Designing a nanobody against the S4 domain protein YaaA

The target is YaaA, a small S4 domain-containing protein from Bacillota, and the binder is a nanobody.

Target sequence: MVKIKGEYITLGQLLKKEGLIAAGGETRFFIENNLIKVNNELETRRGKKLFDGDVVEINSEKFVIKNED

Starting nanobody sequence: QWQLVESGGGLVQAGGSLRLSCTASGRTSGSFVAGWYRQTAGNEREWVAYISVLGNTKYADSVKGRFTISRDNAKNTVYLQMNSLKPEDTAVYYCAAARFFPPGMDRESKYSSWGQGTPVTVSS

Co-folded model of the target and the binder:
Amino acid sequence: MVKIKGEYITLGQLLKKEGLIAAGGETRFFIENNLIKVNNELETRRGKKLFDGDVVEINSEKFVIKNED
Amino acid sequence: QWQLVESGGGLVQAGGSLRLSCTASGRTSGSFVAGWYRQTAGNEREWVAYISVLGNTKYADSVKGRFTISRDNAKNTVYLQMNSLKPEDTAVYYCAAARFFPPGMDRESKYSSWGQGTPVTVSS
Repeated sequence: MVKIKGEYITLGQLLKKEGLIAAGGETRFFIENNLIKVNNELETRRGKKLFDGDVVEINSEKFVIKNED
Repeated sequence: QWQLVESGGGLVQAGGSLRLSCTASGRTSGSFVAGWYRQTAGNEREWVAYISVLGNTKYADSVKGRFTISRDNAKNTVYLQMNSLKPEDTAVYYCAAARFFPPGMDRESKYSSWGQGTPVTVSS
């Protein structure tokens, strides 16, 4: 479960927040080398908005987005 | 996480070939990032190759052109085809696995699961 404070977090911001990349410059490399799905659909856009209840799967690991509110 | 079992090691003459296998098992048998490492006595483990979930590969300069890493996702198995073997390829070969493929996957700290190793001896 990934807790966010705003309405959404982008895919690129999620990768940084979870420590999967060190900086935003690594985002394209990560997306090109990992299988990423949002709600069971392939996703390749770093700017994809992720809202409360969205499920991100990276390779076989799931991240569920949850508003802290 | 994964239980990794290497196989295929043994004794081979210089110029010969071997194929190493690394089979992953466990409750989370999904896609994994894999690497091969090797180690001689008294030395640090040396990175040999890696492969991402999407099939992207990279090789250490010392094995480039001779070794090929590949995967069979249906069998949860990663292979290292070793051709044109040299005595300096003699080592214990280890398979390693990770959940994610960030930059720097030639570093052993990026892998969370390791096999017990399979010895390879290349005689002159």

The site on the target combines a helical stretch from Phe29 to Asn33, the strand residues Ile58, Glu61 and Phe63, and the loop residues Leu20, Asn34, Leu35, Asn59 and Ser60. The nanobody meets it with its three binding loops, CDR1, CDR2 and CDR3. Numbering runs sequentially along each chain and follows no antibody scheme.

All structures and changes in binding described here come from computation, not from laboratory measurement. Each variant adds one mutation to the working design, the best nanobody so far, and is compared with it.

1. Carrying F101Y, the binder is predicted to bind far worse than the starting design. In CDR3, Phe101 rests against the target's Phe29 and Asn33 and makes a backbone hydrogen bond to Asn34. Tyrosine keeps all of this, so the contacts do not explain the loss, though the added hydroxyl may be poorly accommodated.

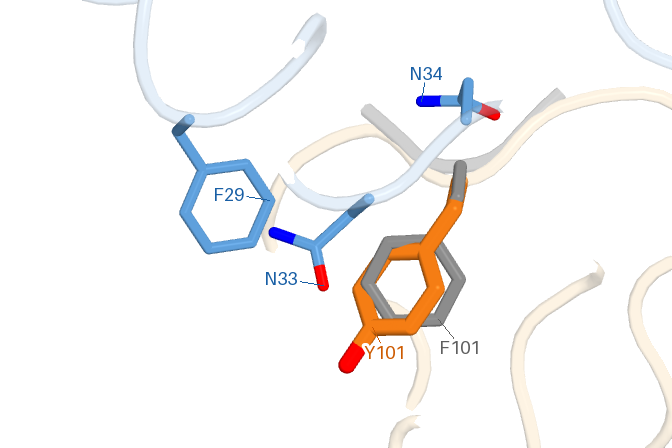
F101Y beside target Phe29, Asn33 and Asn34, with the old side chain in gray, the new one in orange and the target's residues in blue. Each close-up shows one of several predicted models, with close polar atoms joined by dashes; some don't hold up in repeat predictions, and the text doesn't count them.

2. After F100T, the predicted affinity for the target is much lower. Phe100 of CDR3 lies against the target's Leu20, Phe30, Ile58, Glu61 and Phe63, a largely hydrophobic patch. Threonine reaches only Phe30, and the binder's Ser31 also loses its backbone hydrogen bond to target Ser60. A small polar side chain probably leaves too much of the patch uncovered.

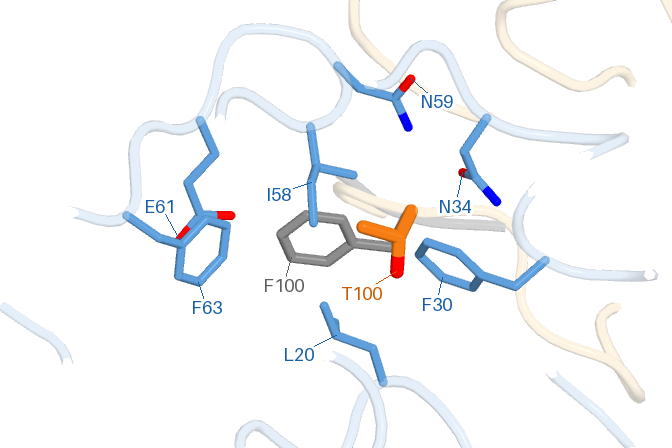
F100T among target residues including Leu20, Phe30, Ile58 and Phe63.

3. Should the binder carry F101K, its affinity is expected to fall sharply. A flexible, charged side chain replaces the ring that lies on target Phe29 and Asn33. This variant cannot be placed reliably on the target, so its contacts are unknown, and lost aromatic packing is only a plausible cause.

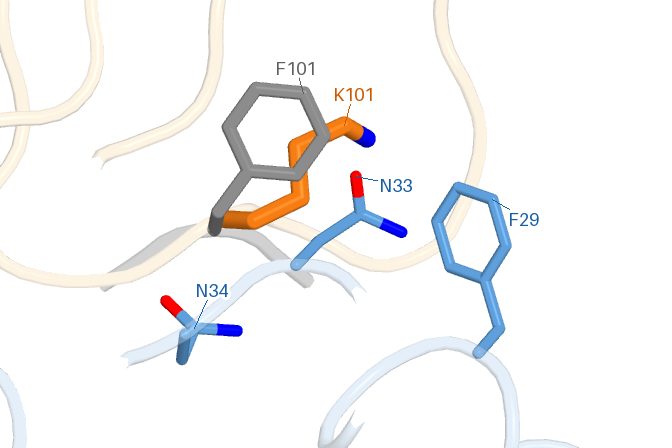
F101K with target Phe29, Asn33 and Asn34.

4. With S31L in CDR1, the binder is predicted to bind better than the working design. Serine and leucine make the same backbone hydrogen bond to target Ser60, and no new contact accounts for the gain. S31L is carried forward into the working design.

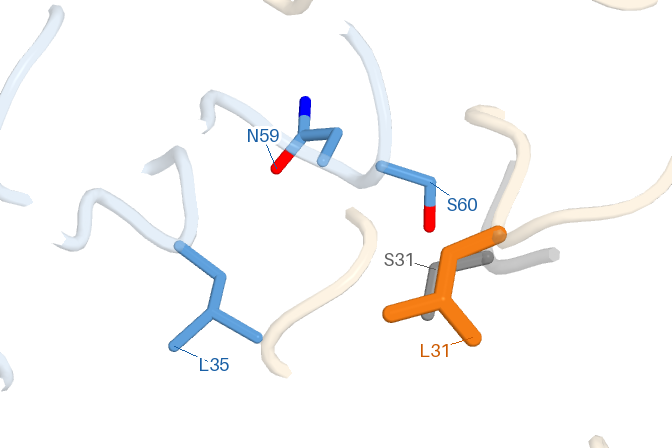
S31L near target Leu35, Asn59 and Ser60.

5. After L54K, the computed affinity is lower. Leu54 of CDR2 sits against the target's Asn33, Asn34 and Leu35. Lysine keeps these contacts and adds a hydrogen bond to the backbone of target Ile31. That bond may not repay the cost of drawing a charged group partly out of water.

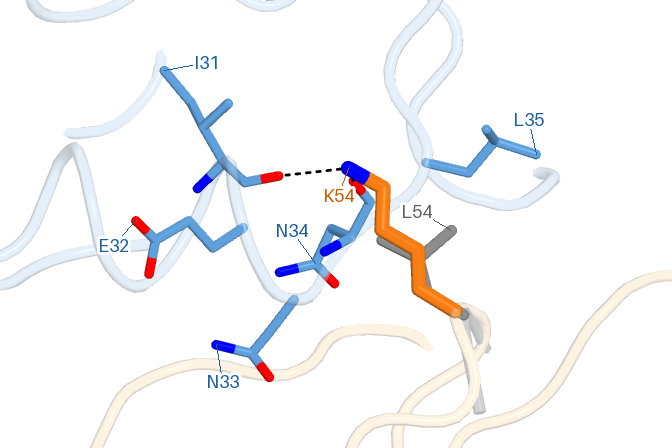
L54K along the target stretch from Ile31 to Leu35.

6. Should the binder carry N56R, its affinity is predicted to fall. Asn56 of CDR2 hydrogen-bonds to the target's Asn33 and to the backbone of Glu32. Arginine keeps the backbone bond and leans on Glu32, but forms no salt bridge and gives up the bond to Asn33. The short amide seems better matched to these polar partners.

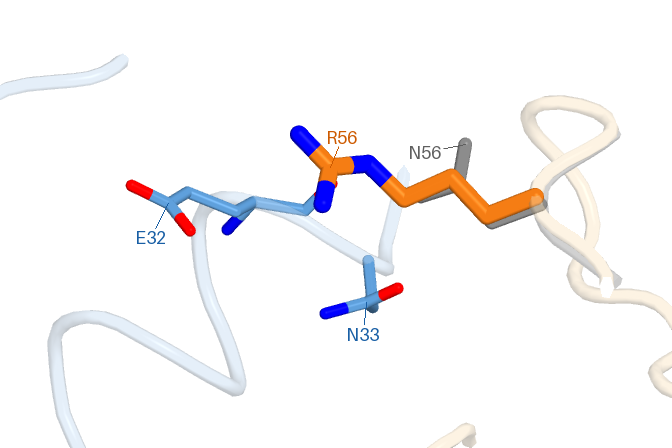
N56R beside target Glu32 and Asn33.

7. Carrying P102F, the binder is modelled as binding far better than the working design. Pro102 of CDR3 only grazes the target's Leu20, Phe29 and Phe30, whereas phenylalanine settles against Leu20 and Phe30. The ring probably buries more of the hydrophobic patch that the binder's Phe100 already uses, outweighing a lost contact between binder Pro103 and target Glu26. P102F joins S31L in the working design.

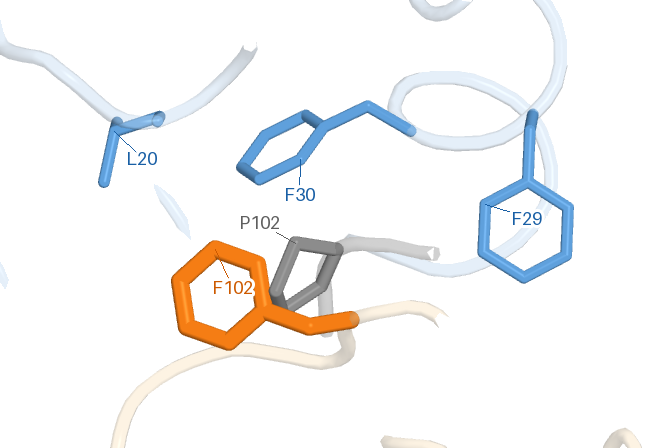
P102F with target Leu20, Phe29 and Phe30.

8. After L31F, the predicted affinity is about the same. In the current working design, Leu31 touches target Asn59 as well as making its backbone hydrogen bond to Ser60. Phenylalanine spreads over the target's Leu35, Asn59 and Ser60 but lacks that bond. The changes may offset each other, and leucine stays.

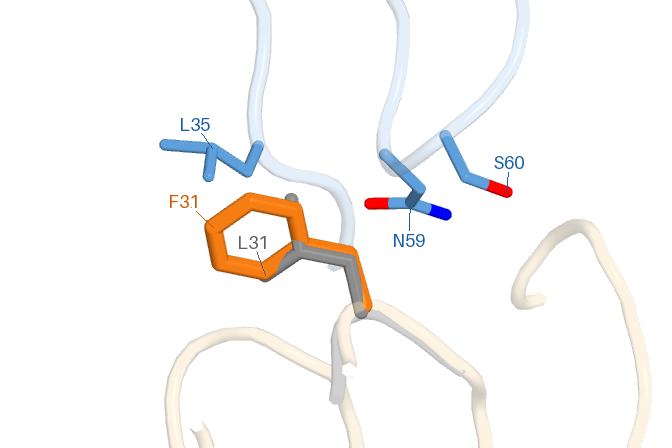
L31F near target Leu35, Asn59 and Ser60.

9. If the binder carries L54H, its affinity is expected to drop. Histidine retains leucine's contacts with target Asn33, Asn34 and Leu35 and hydrogen-bonds to the Asn34 backbone. Elsewhere, binder Arg27 gains a salt bridge with target Glu61, while binder Asn56 loses its bond to the backbone of target Glu32. The polar ring may unsettle the fit of CDR2.

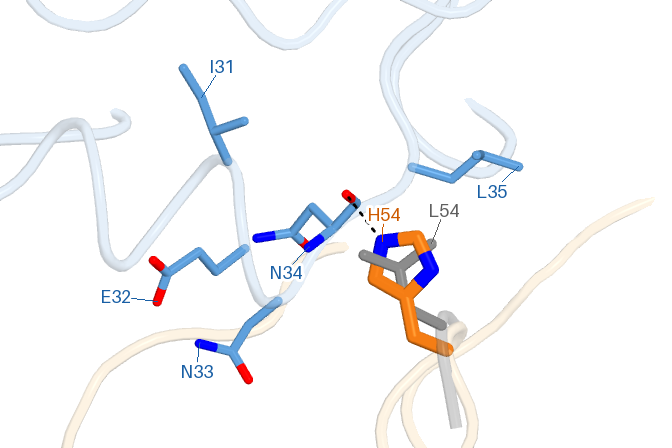
L54H alongside target residues Ile31 to Leu35.

10. Carrying R99Y in CDR3, the binder is predicted to bind much like the working design. Tyrosine preserves the backbone hydrogen bond to target Asn59 and the packing against Glu61, but cannot make arginine's salt bridge. The binder's Arg27 now pairs with target Glu61, which may compensate. Arg99 is retained.

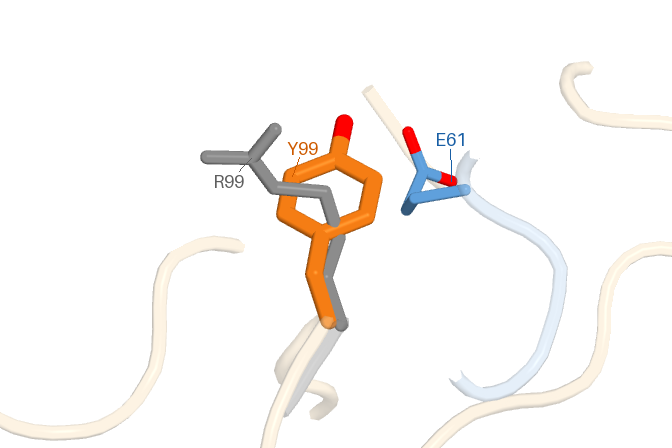
R99Y beside target Glu61.

11. After F100S, the modelled affinity is far lower. Of the target patch that phenylalanine covers, serine touches only Phe30, and the binder's Arg99 also stops packing against target Glu61. As with threonine, the likely problem is a side chain too small and polar for this surface.

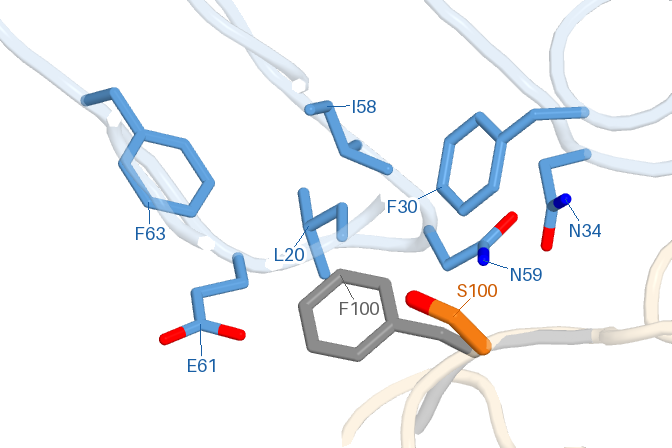
F100S among target residues including Leu20, Phe30, Ile58 and Glu61.

12. Should the binder carry L31D, its affinity is predicted to hold roughly steady. Aspartate keeps the backbone hydrogen bond to target Ser60 and loses leucine's contact with Asn59, while binder Arg27 gains a salt bridge with target Glu61. A hydrophobic side chain thus seems unnecessary here in the current design, which keeps Leu31.

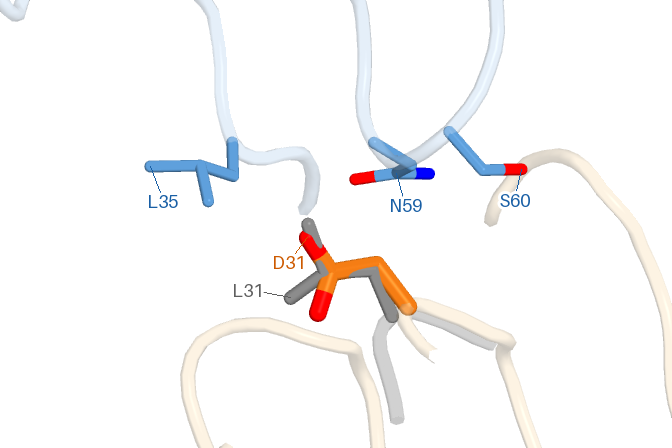
L31D near target Leu35, Asn59 and Ser60.

13. With L54W, the binder is expected to bind worse than the working design. Tryptophan keeps leucine's contacts, reaches target Leu42 and hydrogen-bonds to the backbone of target Asn34. Binder Arg27 pairs with target Glu61, and binder Val53 meets target Asn34. However, binder Asn56 loses its hydrogen bonds to target Glu32 and Asn33, and binder Phe100 parts from target Phe63. The bulky ring appears to win contacts at the expense of existing ones.

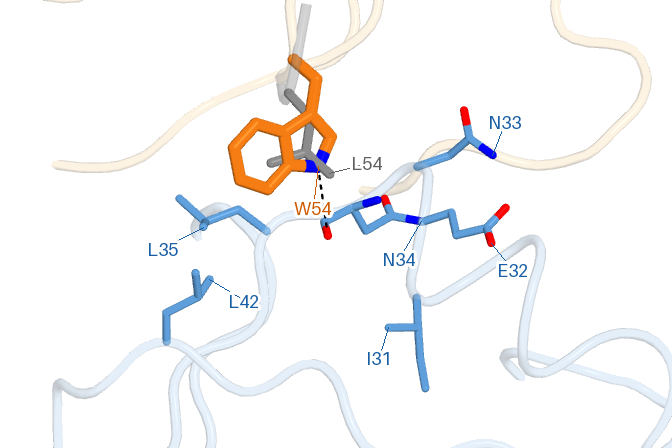
L54W with target residues Ile31 to Leu35 and Leu42.

14. After L31V, the computed affinity is essentially unchanged. Valine reproduces leucine's contact with target Asn59 and its backbone hydrogen bond to Ser60. The shorter side chain seems sufficient but offers no advantage, so leucine remains.

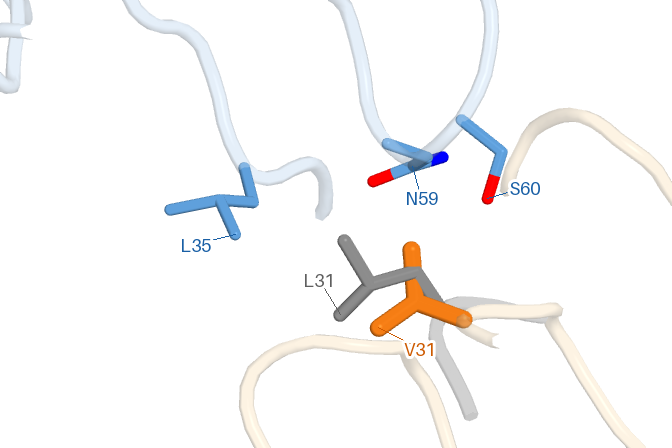
L31V near target Leu35, Asn59 and Ser60.

15. If the binder carries S29N, its affinity is expected to stay about level. Ser29 of CDR1 only brushes target Ser60, and the larger asparagine rests against it. This extra contact apparently adds little, and the mutation is not kept.

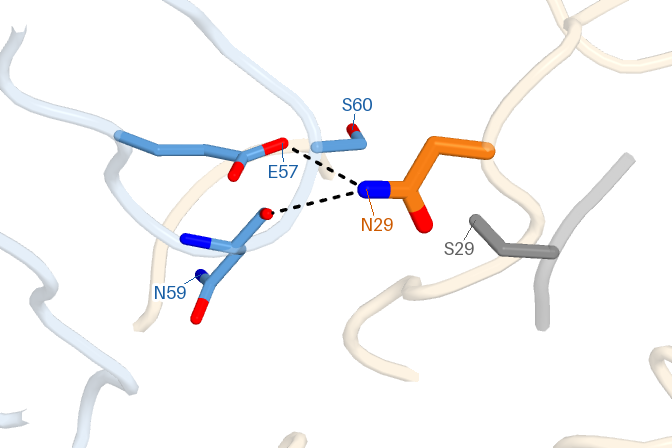
S29N near target Glu57, Asn59 and Ser60, with the old binder laid onto the new pose.

16. Carrying S52V, the binder is predicted to bind far worse than the working design. Ser52 of CDR2 hardly reaches target Asn33, and valine makes no consistent contact with the target. Binder Val53 comes away from target Leu35 and Asn59, and binder Leu31 loses its bond to target Ser60. Meanwhile, binder Phe32 meets target Asn34 and Asn59, and binder Arg27 pairs with target Glu61. This rearrangement suggests that the small serine helps position the loops.

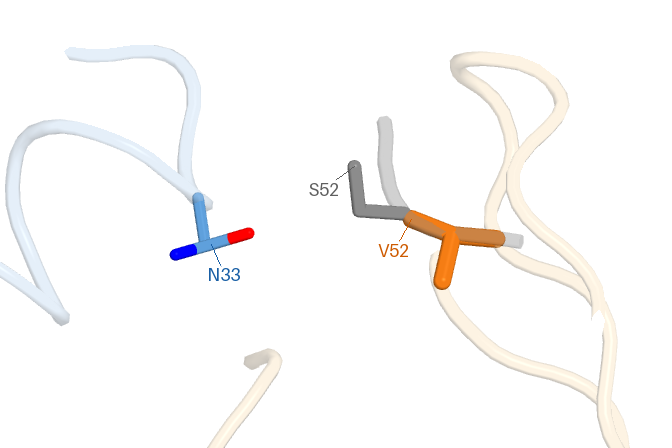
S52V with target Asn33.

17. After L54I, the predicted affinity is about the same. Isoleucine stays against target Asn33 and Leu35 but not Asn34, and binder Phe100 loses touch with target Phe63. Set beside lysine, histidine and tryptophan, this suggests that the position prefers a medium-sized aliphatic side chain. The working design keeps Leu54.

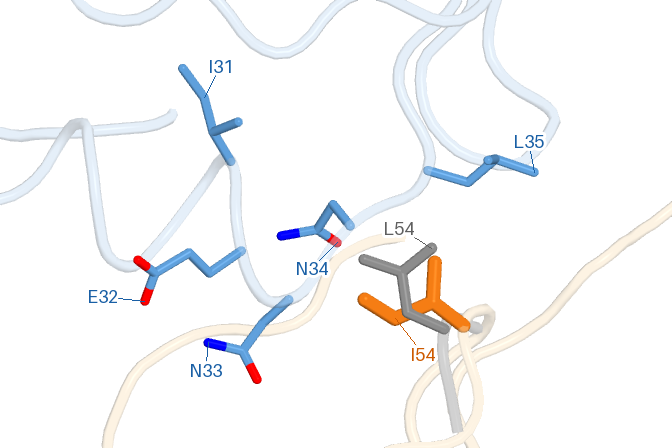
L54I alongside target residues Ile31 to Leu35.

18. Should the binder carry V33L, its affinity is predicted to fall steeply. Val33 of CDR1 makes only glancing contact with target Asn59, and leucine has no stable target contact. Binder Val53 also loses its contact with target Leu35. These small changes hardly explain so large a drop, though the longer side chain may crowd the neighbouring loops.

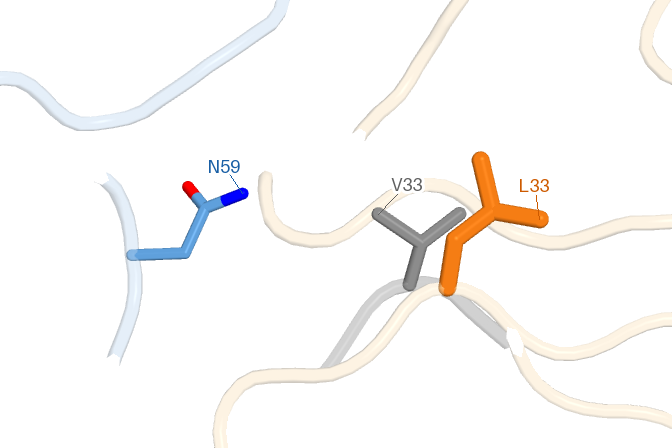
V33L with target Asn59.

19. Carrying F100Y, the binder is expected to bind about as well as the working design. Tyrosine covers target Leu20, Phe30, Ile58 and Glu61 as phenylalanine does, missing only Phe63. The contrast with threonine and serine suggests that the large ring is what matters. Phe100 stays.

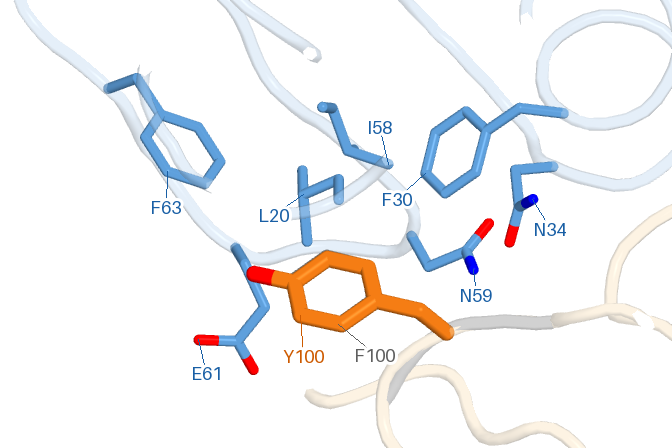
F100Y among target residues including Leu20, Phe30, Ile58 and Phe63.

The best design overall carries S31L and P102F. It is predicted to bind far better than the starting nanobody, and its interface is modelled with confidence.

Final sequence: QWQLVESGGGLVQAGGSLRLSCTASGRTSGLFVAGWYRQTAGNEREWVAYISVLGNTKYADSVKGRFTISRDNAKNTVYLQMNSLKPEDTAVYYCAAARFFFPGMDRESKYSSWGQGTPVTVSS

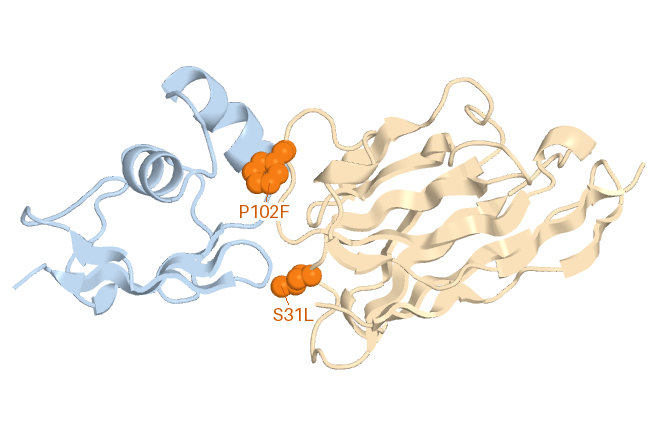
The whole final complex, with the target in pale blue, the binder in pale orange and the side chains changed by S31L and P102F as orange spheres.

Against this target, the predictions favor an aromatic CDR3. Binder position 100 takes phenylalanine or tyrosine over the target's Leu20, Phe30 and Ile58, and phenylalanine at 102 adds cover on Leu20 and Phe30. Binder position 101, against target Phe29 and Asn33, favors phenylalanine even over tyrosine. In CDR2, the predictions favor leucine or isoleucine at 54 beside target Leu35, and asparagine at 56 for hydrogen bonds to target Glu32 and Asn33.

Other binder positions are more forgiving. Leucine is favored over serine at 31, yet with Phe102 present, phenylalanine, valine and aspartate do about as well as leucine. Position 29 accepts asparagine, and position 99 accepts tyrosine.

The predictions argue against small polar residues at binder position 100, tyrosine or lysine at 101, lysine or bulky rings at 54, and arginine at 56, even where these add contacts. They also favor keeping the binder's Val33 and Ser52, which scarcely meet the target but may hold the loops in place.